# Nanobody mutations against ribonuclease P protein component 1

The target was ribonuclease P protein component 1 from the TACK group of archaea, a subunit of the enzyme that trims the 5′ end of precursor tRNA. Its site was a patch of β-strands and adjoining loops, where hydrophobic side chains lay next to charged ones.

Target sequence, possibly a single domain of the protein: MITQNNIFYHELICLQTKVVDSRIKNLVGLSGKVVMETKNMLYIDDGTKVRAVPKKVSVFEFILPSGSSIKLSGVSIVGRPESRLSKMR

Starting nanobody (VHH) sequence: DVQLVESGGGVVQPGGSLRLSCVASGYTVSGAVTGWYRQAPGKEREKVAHITIGGNTDYADSAKGRFTISRDESKNTVYLQMNSLRPEDTAAYYCRAAVIALLTAYWGQGTLVTVSS

Predicted starting complex, target first:
């Protein structure tokens, strides 16, 4: 179960998300579910299209399974989940 | 040309089973997140199940324990095995694929499932 305490190390796939800010301004307001992530990108399915969103230049809001939300700078989630876990050292 | 073709729907008695198939062309099923959705008359379309690119599955509460989504890459097909069917499972069932390489989601045309005594 993904929570506020483990989101940095958890797979983001299937989470509902919204791009709340980005250097790429036409991505601001994009909302949907994460369908794929790479080191530097989140792929968000908005219901009709899949959009590739750069993590480093964007700020995301995620809806947790609990119903609460968390706002994260995309810089903090650069890397795949397993890489983010290894950075705890 | 992307195409999703559902089949396997029909009329079945309560407690029965059906297996729905979603045959994909124009992309590889392992490169998409595929889900099954249903819409009963007068109701909004709802997700029933999905399978991620990595093969992880998720189910709506109404489907847990009765339905199984699976993927056969050799046939480029996604299945929904529906067991212990109930009258409230009566709906049109649709498959939907969010295809990563094409940056687009696609729908099939649907297959009808009727559960009645």
């Amino acid at each position: 179960m993904i929570t506020q305490n483990n989101i940095f190390y958890h797979e983001l796939i299937c989470l509902q998300t919204k791009v709340v800010d980005s250097r790429i301004k036409n991505l601001v307001g994009l909302s949907g579910k994460v369908v794929m992530e790479t080191k530097n990108m989140l792929y968000i399915d908005d219901g009709t299209k899949v959009r590739a969103v750069p993590k480093k230049v964007s700020v995301f809001e995620f809806i947790l399974p609990s119903g609460s939300s968390i706002k994260l700078s995309g810089v903090s989630i650069v890397g795949r989940p397993e890489s983010r876990l290894s950075k705890m050292r | 040309d992307v195409q999703l073709v559902e089949s396997g729907g029909g009329v079945v008695q309560p407690g029965g089973s059906l297996r729905l198939s979603c045959v994909a062309s124009g992309y590889t099923v392992s490169g998409a997140v595929t889900g099954w959705y249903r819409q009963a008359p007068g109701k909004e379309r709802e997700k029933v199940a999905h399978i991620t690119i990595g093969g992880n599955t998720d189910y709506a509460d109404s489907a847990k324990g009765r339905f199984t989504i699976s993927r056969d890459e050799s046939k480029n097909t996604v299945y929904l095995q529906m067991n212990s069917l109930r009258p409230e499972d009566t709906a049109a069932y649709y498959c939907r694929a969010a295809v990563i390489a094409l940056l687009t989601a696609y729908w099939g045309q649907g297959t009808l499932v009727t559960v009645s005594s």

Residues are numbered sequentially along each chain, without an antibody numbering scheme. All structures and outcomes here were computed, and none was tested in the laboratory.

In the starting model, CDR3 supplied much of the interface. Its I100 rested on target V35, M36 and Y43, and its L103 on target Y43 and V50, while its R96 formed a salt bridge with target D45. The loop also made hydrogen bonds to the target backbone at G47, T48 and V50. Elsewhere, binder V33 in CDR1 met target V35, binder H50 in CDR2 met target C14, and the binder's framework K47 lay near another positive charge, target K33. Each step mutated the incumbent, meaning the best design so far, and was compared with it.

1. Mutating L to I at position 103, in CDR3, made the design rank worse than the start. The leucine had lain against target Y43 and V50, with a hydrogen bond between its backbone and that of V50. The isoleucine variant could not be placed reliably on the target. Because the two side chains are isomers, the result suggested that shape mattered here, with branching next to the backbone perhaps fitting less well.

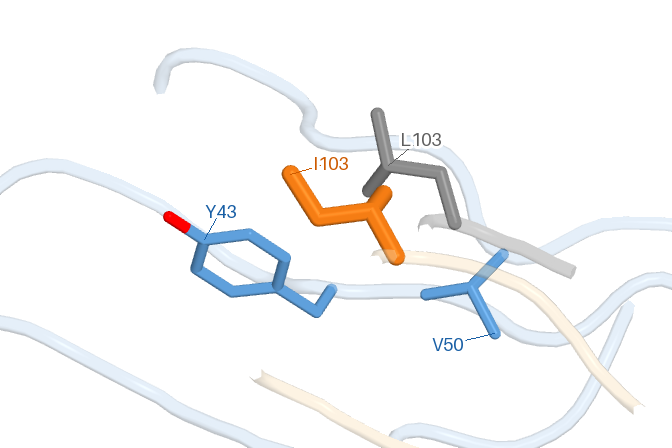
L to I at position 103 beside target Y43 and V50, with the old side chain in gray, the new one in orange and target residues in blue. Each close-up shows one of several predicted models, with close polar atoms joined by dashes; the text follows the consensus of the predictions, so the two can differ.

2. R to T at position 96, in CDR3, also ranked worse. The arginine had paired with target D45 and hydrogen-bonded to the backbone of target G47. No dependable binding geometry emerged for the variant, but threonine is short and uncharged, so it probably could not replace either interaction.

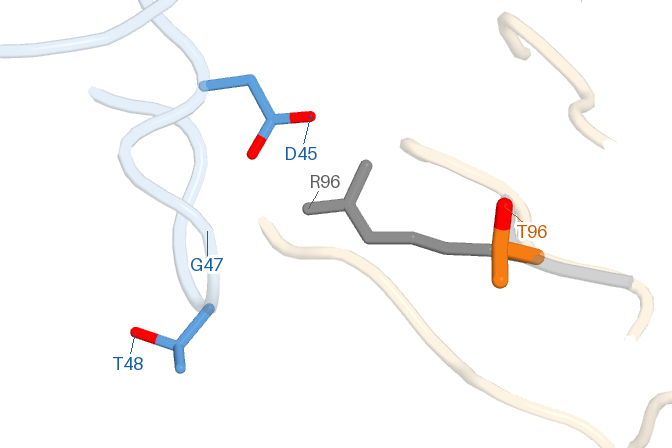
R to T at position 96, overlaid on the earlier design's pose, with target D45, G47 and T48.

3. With R to D at position 96, predicted binding was weaker than the incumbent's. The mutation put a negative charge where a positive one had faced target D45. Repulsion in place of a salt bridge was a plausible cause, although the variant's position was too uncertain to show it. R96 stayed.

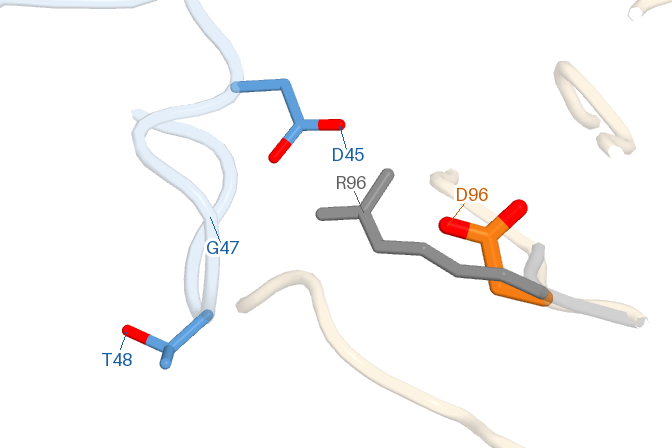
R to D at position 96, superimposed on the earlier design's pose, with target D45, G47 and T48.

4. V to I at position 33, in CDR1, ranked worse. Valine had sat against target V35, and isoleucine offered similar chemistry with an extra carbon. The variant had no trustworthy placement, and the original contact did not explain why so modest a change was unfavorable.

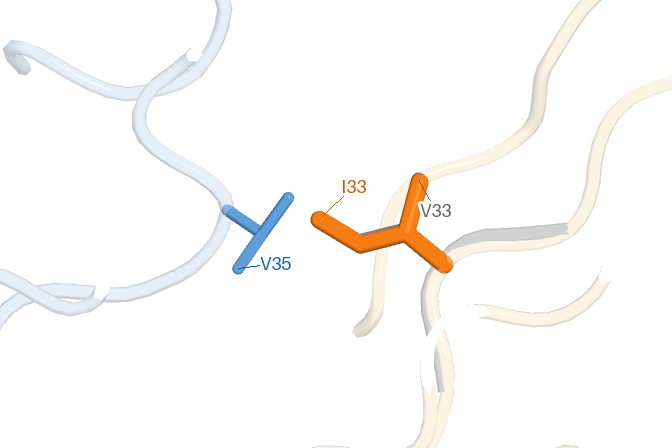
V to I at position 33, overlaid on the earlier design's pose, beside target V35.

5. Two CDR3 mutations, L to A at position 103 and A to N at position 105, together weakened predicted binding. L103 had covered target Y43 and V50, while A105 had shared a backbone hydrogen bond with target T48. Alanine at 103 removed most of a hydrophobic side chain, and asparagine at 105 added a polar one beside the target loop. The resulting complex was poorly defined, and either mutation could have been responsible.

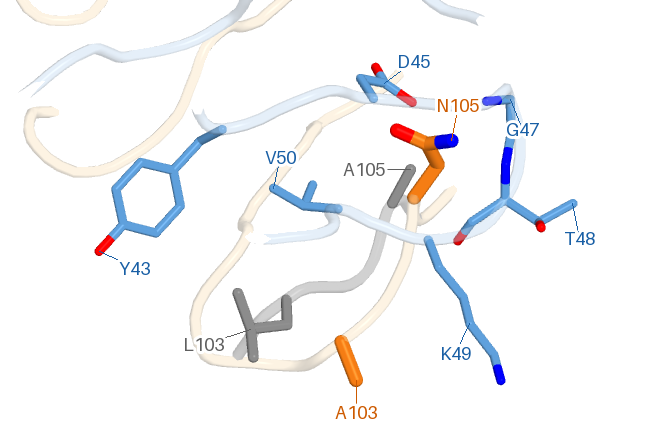
L to A at position 103 and A to N at position 105, overlaid on the earlier design's pose, with target Y43, T48, V50 and nearby residues.

6. The design ranked worse with I to T at position 100, in CDR3. Isoleucine had occupied the hydrophobic patch of target V35, M36 and Y43. Threonine keeps the branched shape but is smaller and carries a hydroxyl, which is costly to bury without a partner. That may have been the difficulty, though the new contacts could not be read with confidence.

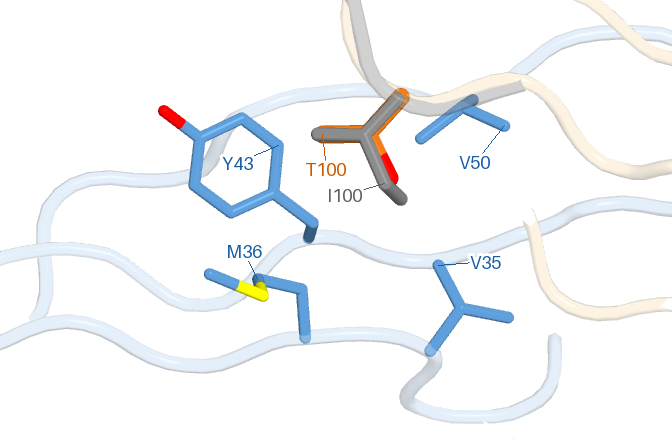
I to T at position 100, set on the earlier design's pose, with target V35, M36, Y43 and V50.

7. Combining T to M at position 52, in CDR2, with L to W at position 103 gave weaker predicted binding. Binder T52 had only grazed target I13 and C14, whereas L103 had been seated on target Y43 and V50. Tryptophan may have been too bulky for that spot. However, the variant settled into no convincing orientation, and the methionine's effect could not be separated out.

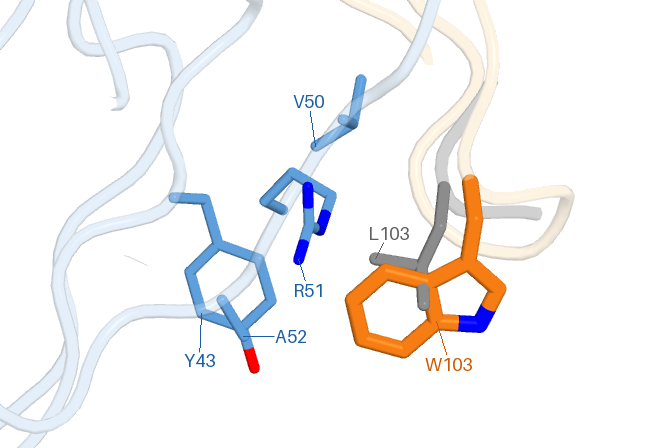
L to W at position 103, with target Y43, V50, R51 and A52.

8. A to L at position 105 ranked worse than the incumbent. Alanine had held target T48 through a backbone hydrogen bond, which requires the two chains to run close together. Leucine's longer side chain might have crowded that loop, but there was no reliable model of the complex in which to check.

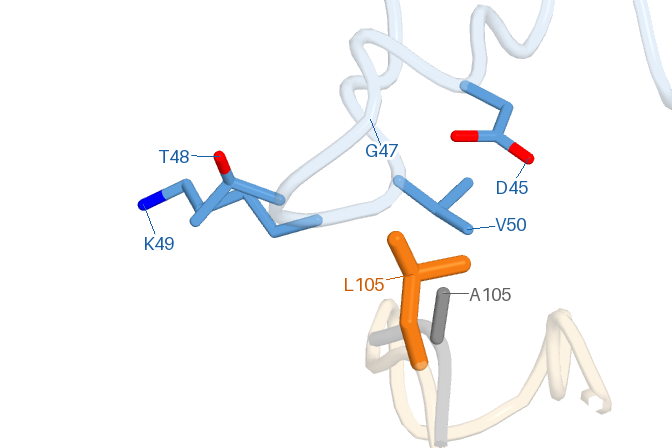
A to L at position 105, with target D45, G47, T48, K49 and V50.

9. I to T at position 53, in CDR2, together with R to T at position 96, ranked worse. I53 had made only glancing contact with target V35 and M36, while R96 had engaged target D45 and G47. The variant's placement was uncertain. Threonine at 96 had already been unfavorable alone in step 2, so it could account for this result, leaving the effect at 53 unknown.

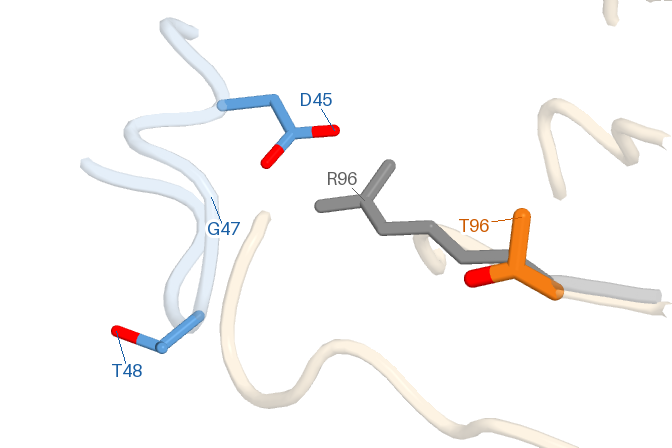
R to T at position 96, superimposed on the earlier design's pose, near target D45, G47 and T48.

10. L to V at position 103 and A to S at position 105 jointly weakened predicted binding, and the starting design remained the incumbent. The variant could not be positioned with confidence. Valine is shorter than leucine and branches early, like the isoleucine of step 1, so it may have covered target Y43 and V50 poorly. Serine could in principle have kept alanine's backbone bond to target T48, but it was not tested alone.

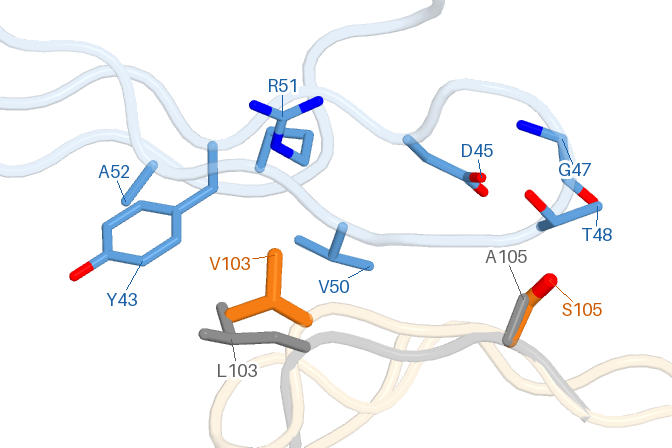
L to V at position 103 and A to S at position 105, overlaid on the earlier design's pose, with target Y43, T48, V50 and nearby residues.

11. I to V at position 100 ranked better, and this variant became the incumbent. Valine kept the packing against target M36 and Y43 but gave up that against target V35. Meanwhile binder I53, previously at the margin, came to rest on target M36. Trimming a carbon may have let CDR2 settle closer. Since threonine, of similar size, had ranked worse in step 6, the patch appeared to favor a side chain that was both compact and nonpolar.

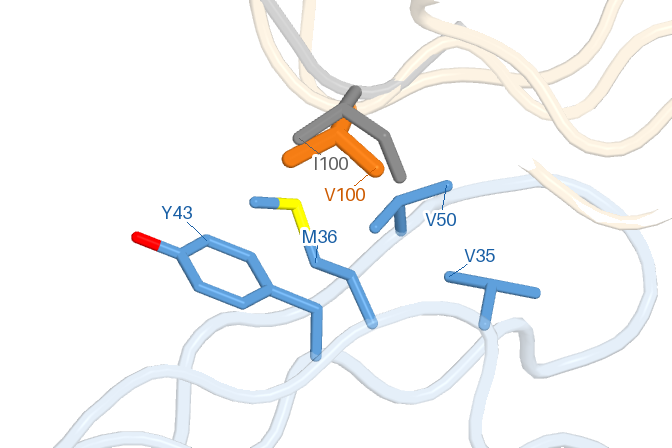
I to V at position 100, with target V35, M36, Y43 and V50.

12. Predicted binding grew stronger with A to V at position 105, which was carried forward alongside V100. The backbone hydrogen bond to target T48 was no longer seen, and valine instead lay against target T48 and K49. Although polar, threonine and lysine both offer carbon surfaces, and covering these apparently outweighed the lost bond. Leucine had ranked worse in step 8, albeit with I100 still present, which suggested room for only a modest increase in size.

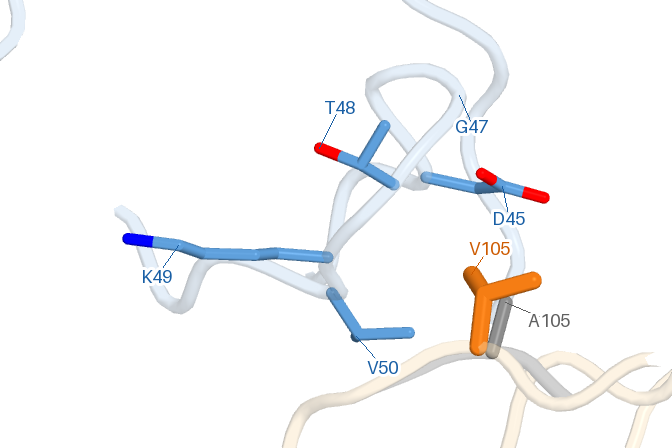
A to V at position 105, with target D45, G47, T48, K49 and V50.

13. N to T at position 56, in CDR2, paired with R to S at position 96, ranked far worse. N56 had made no consistent contact with the target, whereas R96 had supplied the salt bridge to target D45 and the hydrogen bond to target G47. No credible arrangement of the complex was found. Given steps 2 and 3, losing the arginine was the likelier cause, though a contribution from position 56 could not be excluded.

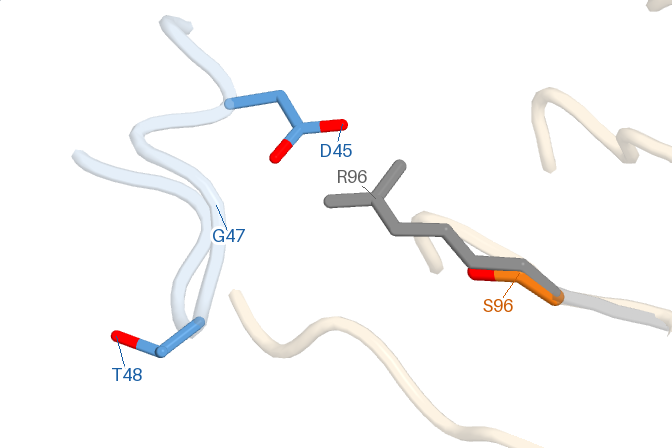
R to S at position 96, set on the earlier design's pose, with target D45, G47 and T48.

14. With V to F at position 33 and T to E at position 104, the design ranked better, and both mutations passed into the incumbent. In CDR1, phenylalanine retained valine's contact with target V35 and extended to target C14. In CDR3, threonine had merely brushed target T48, K49 and V50, whereas glutamate formed a salt bridge with K49. A flat ring may have spanned surface that the isoleucine of step 4 could not, and the acid complemented a target lysine. Either or both could have produced the gain.

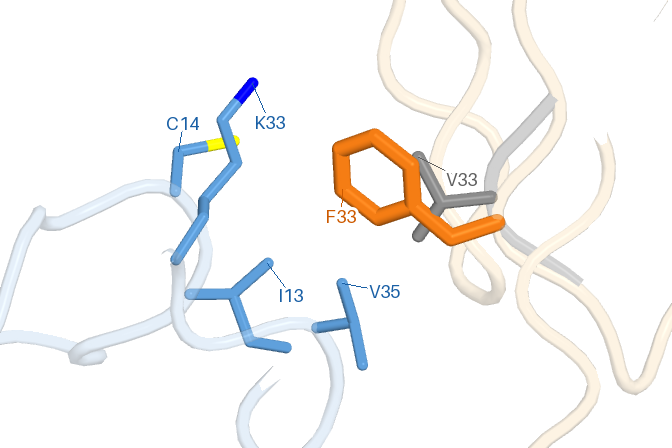
V to F at binder position 33, with target I13, C14, K33 and V35.

15. F to I at position 33 plus L to G at position 103 made predicted binding far weaker. Isoleucine still met target V35 but no longer reached target C14. Glycine preserved the backbone hydrogen bond to target V50 while losing leucine's packing against target Y43 and V50. Binder V105 gained a backbone hydrogen bond to target T48, which did not compensate. Backbone pairing thus seemed a poor substitute for side-chain packing, although the loss could not be divided between the mutations. F33 and L103 were retained.

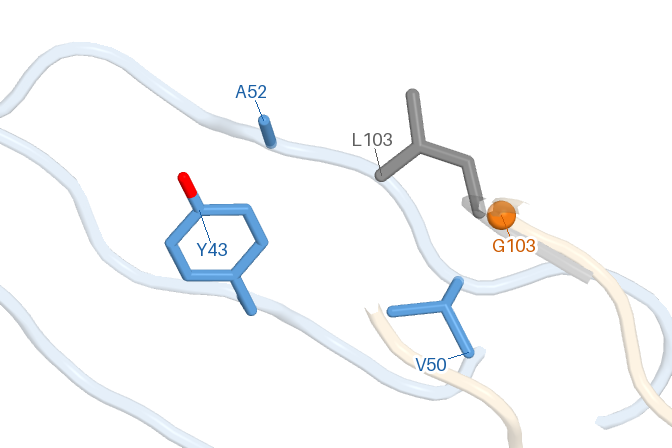
L to G at position 103, with target Y43, V50 and A52.

16. H to R at position 50, in CDR2, ranked far worse and was not kept. In the incumbent, this histidine made only light contact with target C14 and K33. Arginine brought a positive charge close to target K33, so repulsion was the likely cause. Binder K47 no longer sat near that lysine, but any relief from this was evidently insufficient.

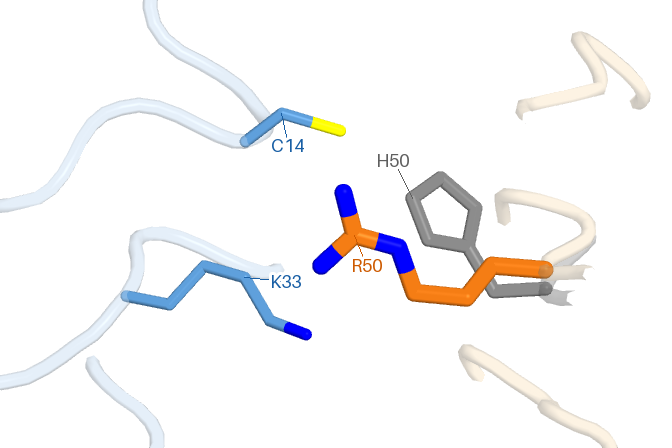
H to R at binder position 50, with target C14 and K33.

The best design overall came from step 14. It carried V to F at position 33, I to V at position 100, T to E at position 104 and A to V at position 105. It ranked far better than the start, and its interface was predicted with moderate confidence.

Final sequence: DVQLVESGGGVVQPGGSLRLSCVASGYTVSGAFTGWYRQAPGKEREKVAHITIGGNTDYADSAKGRFTISRDESKNTVYLQMNSLRPEDTAAYYCRAAVVALLEVYWGQGTLVTVSS

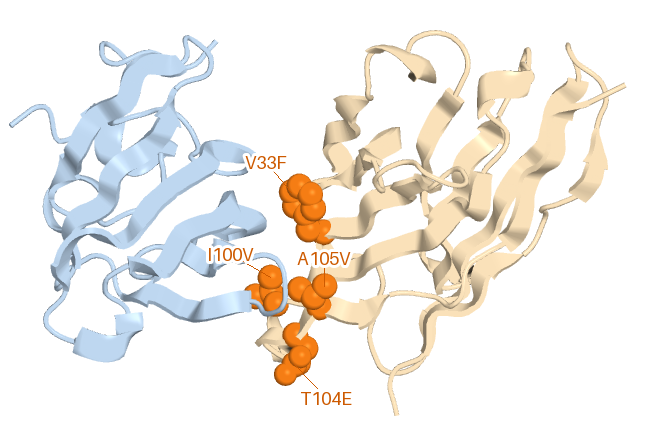
The whole final complex, with the target in pale blue, the binder in pale orange and side chains that differ from the start as orange spheres.

Taken together, the predictions favored an interface carried by CDR3. Binder position 96 called for arginine opposite target D45, and position 103 for leucine against target Y43 and V50. Compact, nonpolar valines suited position 100, on target M36 and Y43, and position 105, on target T48 and K49. An aromatic ring at 33, over target C14 and V35, and an acid at 104, facing target K49, were favored as a pair. Binder I53 added hydrophobic contact with target M36 in the model.

The predictions disfavored every design that replaced R96 or L103, even with isoleucine for leucine. They also argued against polar threonine at binder position 100, the longer leucine at 105, isoleucine at 33, and positively charged arginine at 50 beside target K33.